User: The target is gluconokinase from Pseudomonadota: MIVVVMGVSGCGKSTVGRMIAERLGCAFRDGDEFHSEANRAKMHAGIPLNDDDRKPWLETIRAYMDETTAGGRSLVVACSALKQRYRDVLSGPSGHVAFVYLKGDFELLQGRLAARTDHFFNPALLRSQFDALEEPADAIVVDIALPPETLVQQAVERLQARIAQRPAA
The starting binder is a nanobody, with both chains numbered sequentially: QVQLVESGGGLVQAGGSLRLSCVVSGSNFEENVYGWYRQAPGKQRELVAAISIAGTTDYVDSVKGRFTISKDNAKKTVYLQMNSLKPEDTADYFCNLGVVFDIGIYVWGQGTQVTVSS

Predicted starting complex, target first:
Amino acid sequence: MIVVVMGVSGCGKSTVGRMIAERLGCAFRDGDEFHSEANRAKMHAGIPLNDDDRKPWLETIRAYMDETTAGGRSLVVACSALKQRYRDVLSGPSGHVAFVYLKGDFELLQGRLAARTDHFFNPALLRSQFDALEEPADAIVVDIALPPETLVQQAVERLQARIAQRPAA
Amino acid sequence: QVQLVESGGGLVQAGGSLRLSCVVSGSNFEENVYGWYRQAPGKQRELVAAISIAGTTDYVDSVKGRFTISKDNAKKTVYLQMNSLKPEDTADYFCNLGVVFDIGIYVWGQGTQVTVSS
């Protein structure tokens, strides 16, 4: 099973993703680990990435997912995946990717991000992510206002139910 | 290299107005978010005004109704119109750029001083 944990900044993608992977007994990868040297060089130079930069990055993540599936293994990946076209690249033609959407309201997430002591968070960043977010129609939606253990349990139960409904390989 | 250059600061009497400008280079101007921050002597830097990609604005309560953030995509410039200035608005003002999809990229300007005399 391939799982993508998605959502806007501050929703807990990495924390929740690691907890889900532990419960499923599988690996966790942060999607940011898959950036090319070219993308990393742009980021180190302070140059923003565009969609032409992101597409090969998303395709690299999908290639790793395909390799994992071919090896008969499961994987959890954290990736914001805010737009449907990004999720379509990650799913590929098979469509055998389960999305877990960490849903929270703007006020909750703004409060989490503002609590960081080393940097004043700009709320326009979060607003722009909400504006860019195309909420998935076919995802496991969990409320991030819940305690982490509770929301992870809900996600795992729904993921296991999806496994039980799939045809045997 | 992404750069931000502020201008328009200076000395102004209480009740007066100033317009700050921030010229942005080295990035796709329309794909970023912008903010104005200020730091008074002995105080922490605080967000004053922010503008999203779509143009939605946010303000700290102390400046609402007096300050307006805006942007001009053609000039690659972010503005802060400051009206009804008070001595409490005296600070260094900094322009900030944030990248929506690339966590950890924040670019700061050098700042411009605003002094409001009573």
Where does it sit?

Advisor: It covers target residues F120 to Q129, a loop running into a helix, and reaches a second patch around target M43, P48 and R54. Every structure here is predicted, and every outcome is computed from those models rather than measured. Each mutant is compared with the parent, the best design so far.

User: What does I53V in CDR2 do?

Advisor: It is predicted to be neutral, so the parent stays. Either residue touches target S128 and hydrogen-bonds to it through the binder's backbone, which a shorter side chain leaves intact.

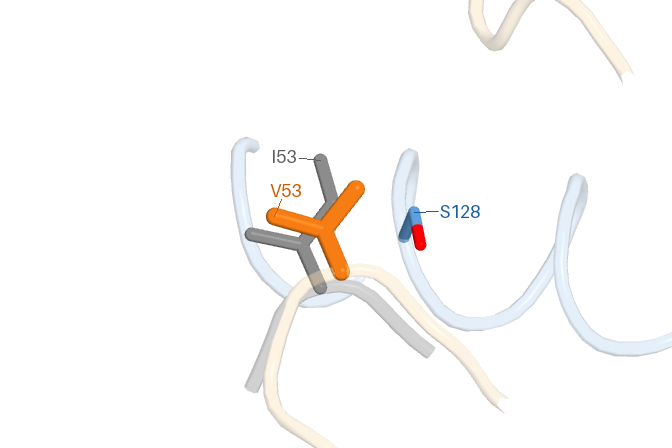
I53V beside target S128, with the old side chain gray, the new one orange and the target blue. Each close-up shows one of several predicted models, with close polar atoms joined by dashes; only those that persist from model to model count as bonds in the text.

User: What about V33I, I51L and Y106F, one in each CDR?

Advisor: Together they are computed to be strongly unfavorable and are dropped. In the parent, V33 rests on target A124 and L125, I51 grazes A124, and Y106 meets L125. The mutant cannot be placed reliably, so its contacts cannot explain why such conservative substitutions cost so much.

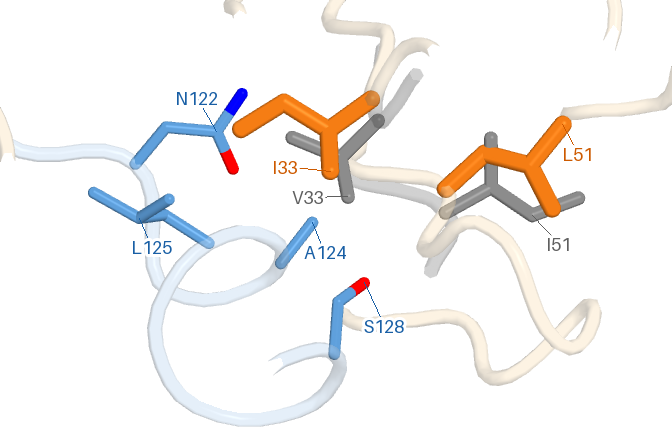
V33I and I51L with target N122, A124, L125 and S128.

User: And N32D, A50P and V100G?

Advisor: This mutant is predicted to weaken binding greatly. The parent's N32 touches target P48, its A50 touches P123, and its V100 lies along L125, S128 and Q129. No dependable pose emerges. Proline may distort CDR2 and glycine may loosen CDR3, but neither is tested alone.

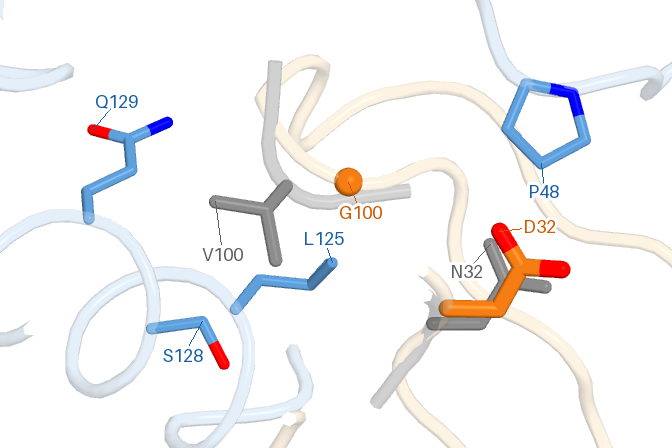
V100G and N32D with target P48, L125, S128 and Q129.

User: How does S52E fare alone?

Advisor: It is predicted to be highly deleterious. The small CDR2 serine sits against target A124, and with glutamate the binder has no convincing placement. A long, charged side chain probably fits poorly so close to the helix.

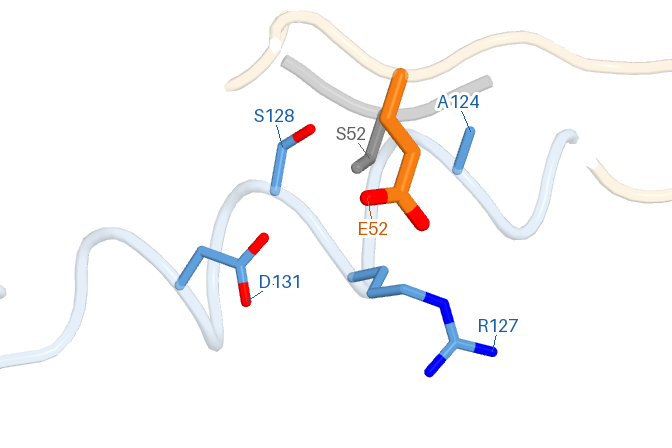
S52E with target A124, R127, S128 and D131.

User: What happens with N32Y in CDR1?

Advisor: It is predicted to strengthen binding greatly, and this mutant becomes the parent. Asparagine touches only target P48, whereas tyrosine also lies against target G46 and hydrogen-bonds to its backbone. A ring tipped with a hydroxyl seems well suited to a loop offering proline and exposed backbone. Binder N28 also gains contact with target P48, and binder F101 with target Q129.

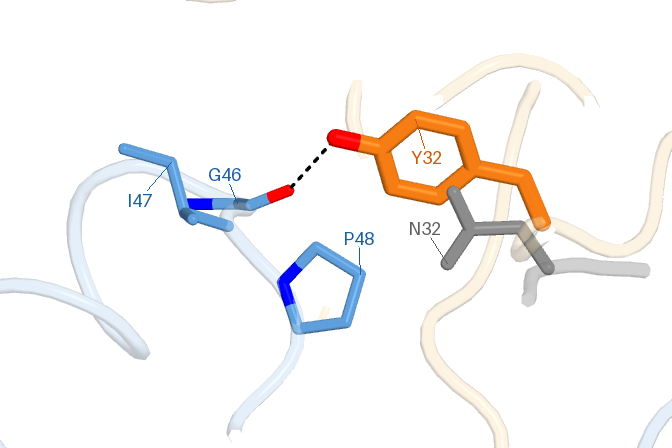
N32Y with target G46, I47 and P48.

User: What of G35V, D58R and F101V?

Advisor: The combination is computed to be very unfavorable. In the parent, G35 skims target N122, D58 forms a salt bridge with target R127, and F101 contacts target L82 and Q129. The mutant's pose is uncertain. Facing arginine with arginine and removing the aromatic ring are both plausible costs.

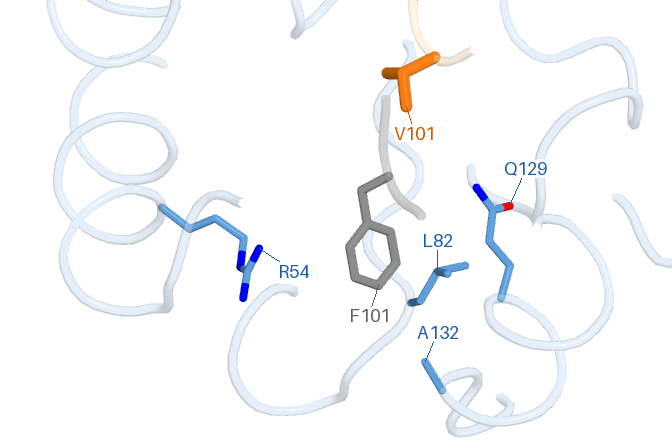
F101V, laid onto the parent's pose, with target R54, L82, Q129 and A132.

User: And I53V with V99A and D102E in CDR3?

Advisor: These are predicted to be beneficial, and all are carried forward. V53 keeps its contacts with target S128, while A99 keeps target P48 but loses G46. D102 touches only target M43, whereas E102 also reaches P48 and L49, hydrogen-bonds to the L49 backbone and forms a salt bridge with R54. Glutamate's extra reach is a likely explanation, though it is not isolated. Elsewhere, binder V2 gains a backbone hydrogen bond with target A45, and binder Y106 leaves target L125.

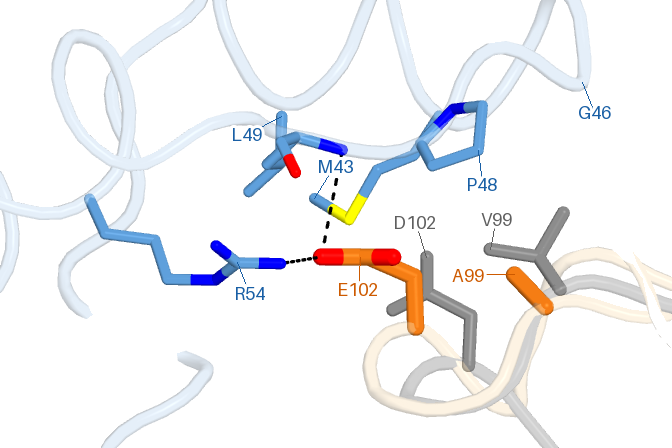
D102E and V99A with target M43, G46, P48, L49 and R54.

User: How do Y32L, V33S and I105Y do?

Advisor: They are predicted to weaken binding sharply, leaving no trustworthy pose. Leucine lacks the hydroxyl Y32 can offer target G46, serine brings less nonpolar surface than valine to target A124 and L125, and tyrosine may crowd the place I105 occupies against target M43, G46 and I47. Any of these could contribute.

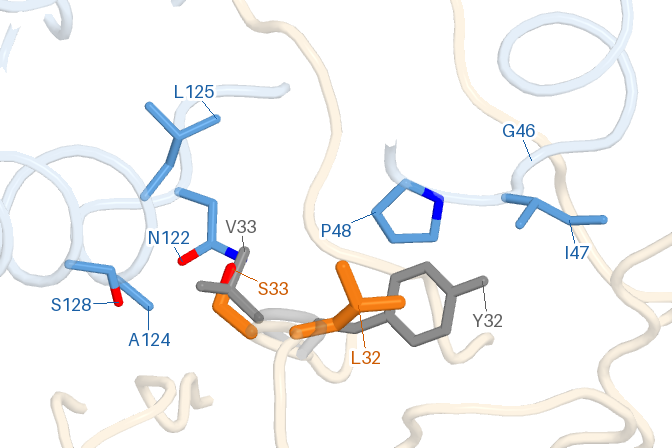
V33S and Y32L, laid onto the parent's pose, with target residues including G46, P48, A124 and L125.

User: What about I105T by itself?

Advisor: It is computed to be unfavorable, so the parent keeps isoleucine. Threonine stays on target G46 and hydrogen-bonds to the M43 backbone, but gives up packing against M43 and I47. The binder's N-terminus also loses contacts with target A45 and G46. The new bond apparently does not repay those losses.

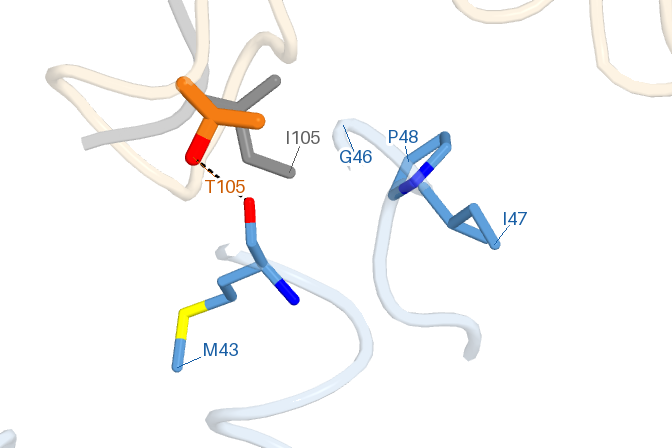
I105T with target M43, G46, I47 and P48.

User: And Y34L, S52I and T56L?

Advisor: This set is predicted to be strongly deleterious. The parent's Y34 backbone bonds to target N122, while its S52 and T56 touch target A124 and R127, respectively. The mutant has no reliable placement. Crowding at binder position 52 would fit the S52E result, but remains a guess.

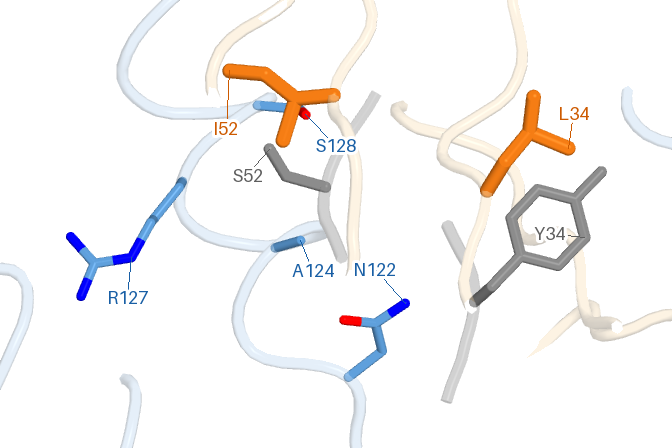
S52I and Y34L with target N122, A124, R127 and S128.

User: What do Y32R, Y34Q and I105M give?

Advisor: They are computed to be markedly unfavorable. R32 preserves the contacts with target G46 and P48, but Q34 loses the hydrogen bond to target N122, and M105 loses target I47. The bond between binder V2 and target A45 also disappears. The cost cannot be assigned to one substitution.

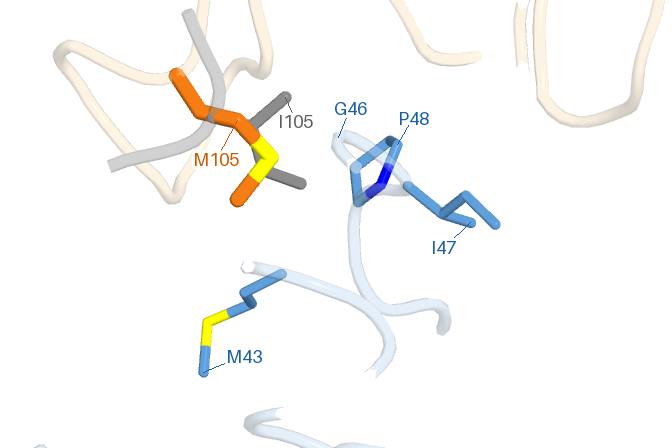
I105M with target M43, G46, I47 and P48.

User: How about V100G, E102R and I105W, all in CDR3?

Advisor: Binding is predicted to weaken greatly. G100 keeps its backbone bond to target Q129 but loses valine's packing on the helix. R102 only brushes target M43 and H44, forfeiting the bonds to L49 and R54, and W105 retains only target G46. Reversing the charge near target R54 probably contributes.

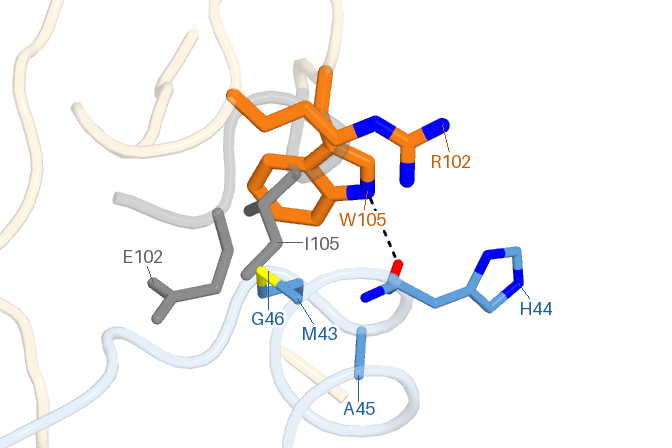
E102R and I105W, with the parent laid onto the new pose, beside target M43, H44, A45 and G46.

User: And G35S, E102I and I105H?

Advisor: The mutant is predicted to be highly deleterious. S35 gains a hydrogen bond to target N122, but I102 keeps only target M43, and H105 only target G46. Losing glutamate's polar links, isoleucine's packing and the binder's N-terminal contacts likely outweighs that gain.

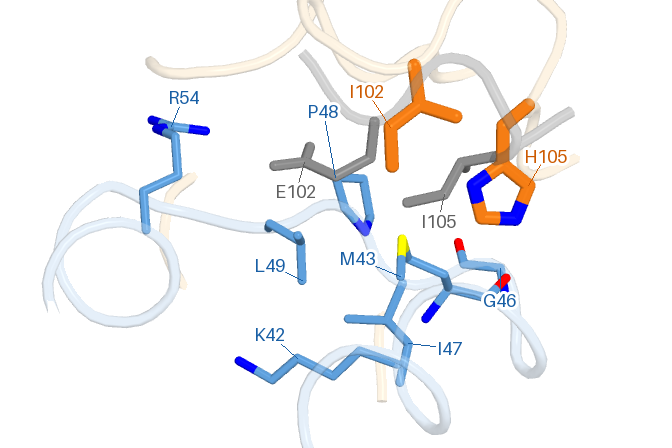
I105H and E102I with target residues including M43, G46, I47, L49 and R54.

User: What follows from G35L, S52G and A99L?

Advisor: They are computed to be very unfavorable, with no well-defined pose. The parent's G35, S52 and A99 are small residues beside target N122, A124 and P48, respectively. The leucines may overfill their spaces, while glycine may make CDR2 too flexible.

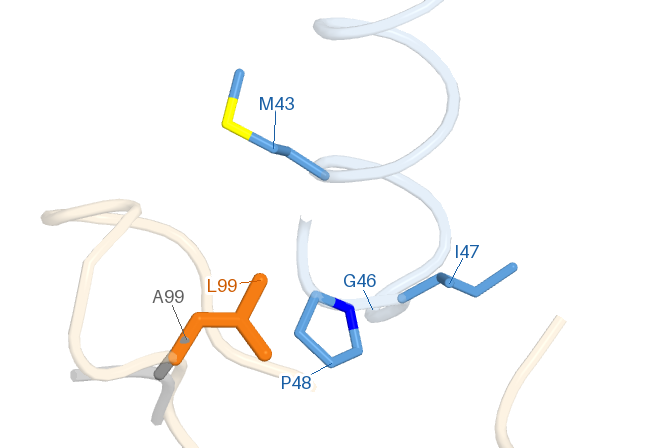
A99L with target M43, G46, I47 and P48.

User: What about G98Q, I103P and I105T in CDR3?

Advisor: The trio is predicted to strengthen binding and becomes the parent. Q98 reaches target F120, where glycine has no steady contact. P103 keeps isoleucine's contact with target L125, and T105 holds target M43 and G46 but loses I47. Binder N96 also meets target F120, and binder Y37 shifts its hydrogen bond from the target's F120 backbone to that of F121. Since I105T alone is computed to be unfavorable, the gain presumably involves glutamine's added packing, proline stiffening the loop, or both.

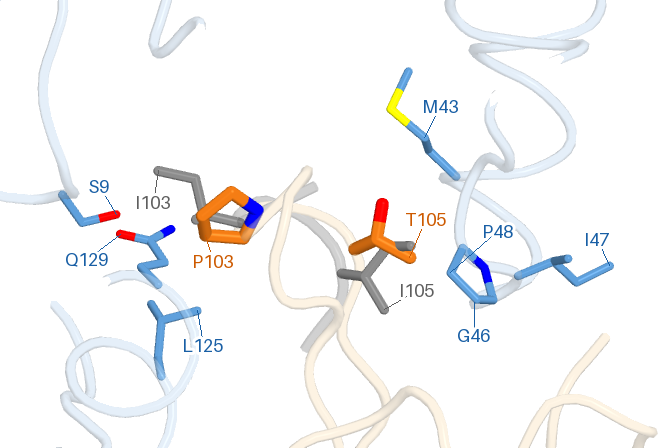
I105T and I103P with target residues including M43, G46, I47 and L125.

User: And V53F, F101G and Y106N?

Advisor: These are predicted to be strongly deleterious. The parent's F101 nestles among target R54, L82, K83, Y86 and A132, and its Y106 leans on target F120. Neither replacement makes steady contact, and F53 retains only its backbone bond to target S128. The lost aromatic packing is a likely cause.

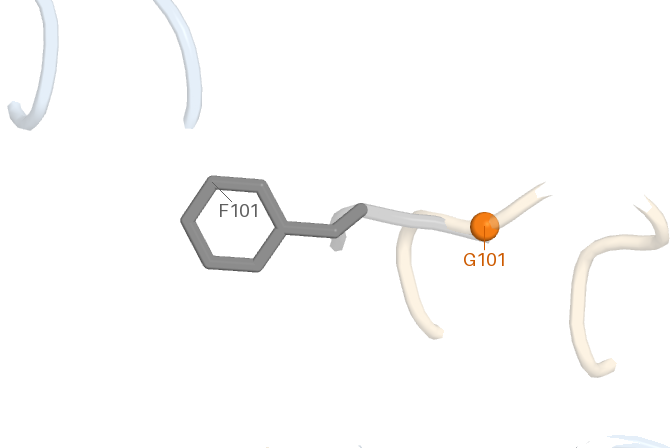
F101G, with the parent laid onto the new pose and no target residue close enough to draw.

User: What does T56Q in CDR2 do?

Advisor: Its predicted effect is neutral, and threonine stays. Both polar side chains lie against target R127, and glutamine's length adds no new partner.

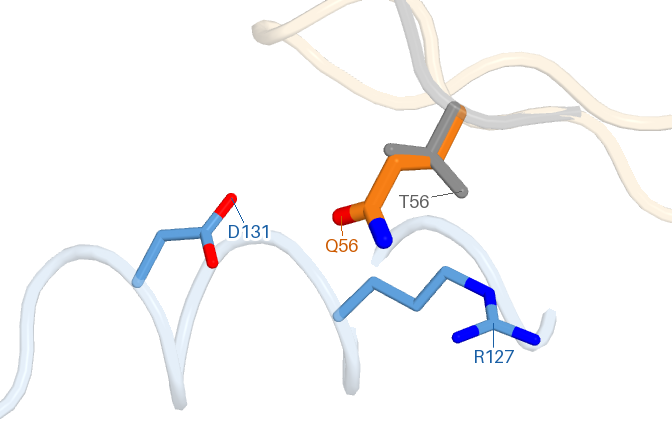
T56Q with target R127 and D131.

User: And F101Y?

Advisor: Predicted binding is essentially unchanged, so the parent stands. Tyrosine meets the same target residues as phenylalanine: R54, L82, K83, Y86 and A132. The ring appears to do the work, with the hydroxyl merely tolerated.

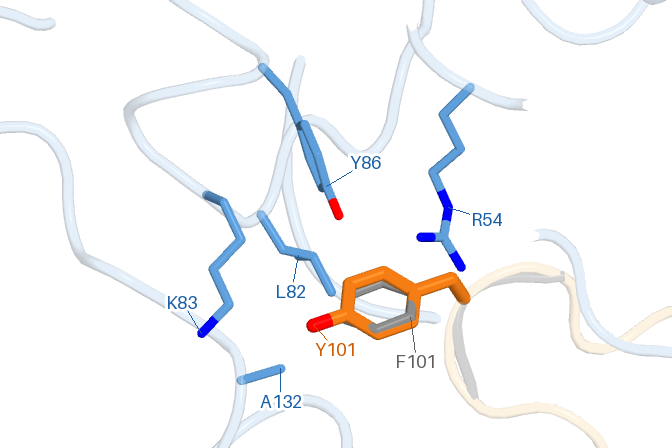
F101Y with target R54, L82, K83, Y86 and A132.

User: Which design is best overall?

Advisor: The one carrying N32Y, I53V, G98Q, V99A, D102E, I103P and I105T. Its interface is confidently modelled, and it is predicted to bind far more strongly than the starting nanobody.

Its sequence is: QVQLVESGGGLVQAGGSLRLSCVVSGSNFEEYVYGWYRQAPGKQRELVAAISVAGTTDYVDSVKGRFTISKDNAKKTVYLQMNSLKPEDTADYFCNLQAVFEPGTYVWGQGTQVTVSS

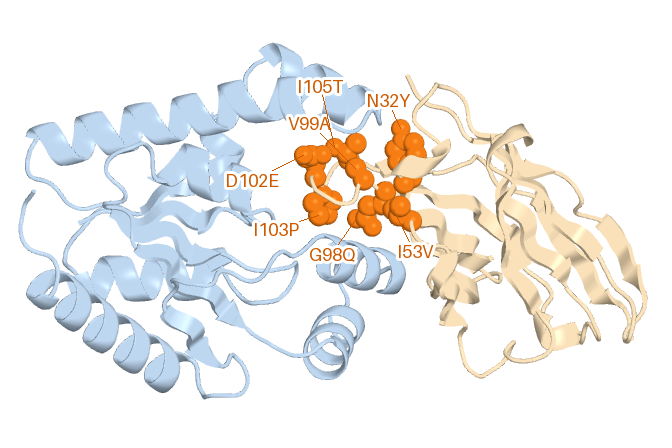
The final complex, with the target pale blue, the binder pale orange and side chains that differ from the start as orange spheres.

User: What does this target want from a binder?

Advisor: Around target M43 to R54, the predictions favor tyrosine at binder position 32, covering target P48 and bonding to the G46 backbone. This is the only gain isolated to one substitution. They also appear to favor glutamate at 102, long enough to reach target L49 and R54, and an aromatic ring at 101 beside target L82 and Y86.

Along target F120 to Q129, the favored design places nonpolar V33, V100 and P103 against the helix, small S52 by target A124, and acidic D58 opposite target R127. Its Y37, Q98 and Y106 gather around target F120. Binder position 53 accepts isoleucine or valine, and 56 threonine or glutamine, while threonine at 105 is carried only alongside Q98 and P103.

The predictions argue most directly against glutamate at 52. With less certainty, because the substitutions come in groups, they also disfavor removing the acids at 58 and 102, stripping the rings from 32, 34 or 101, putting glycine at 100, enlarging G35, and placing aromatic side chains at 105.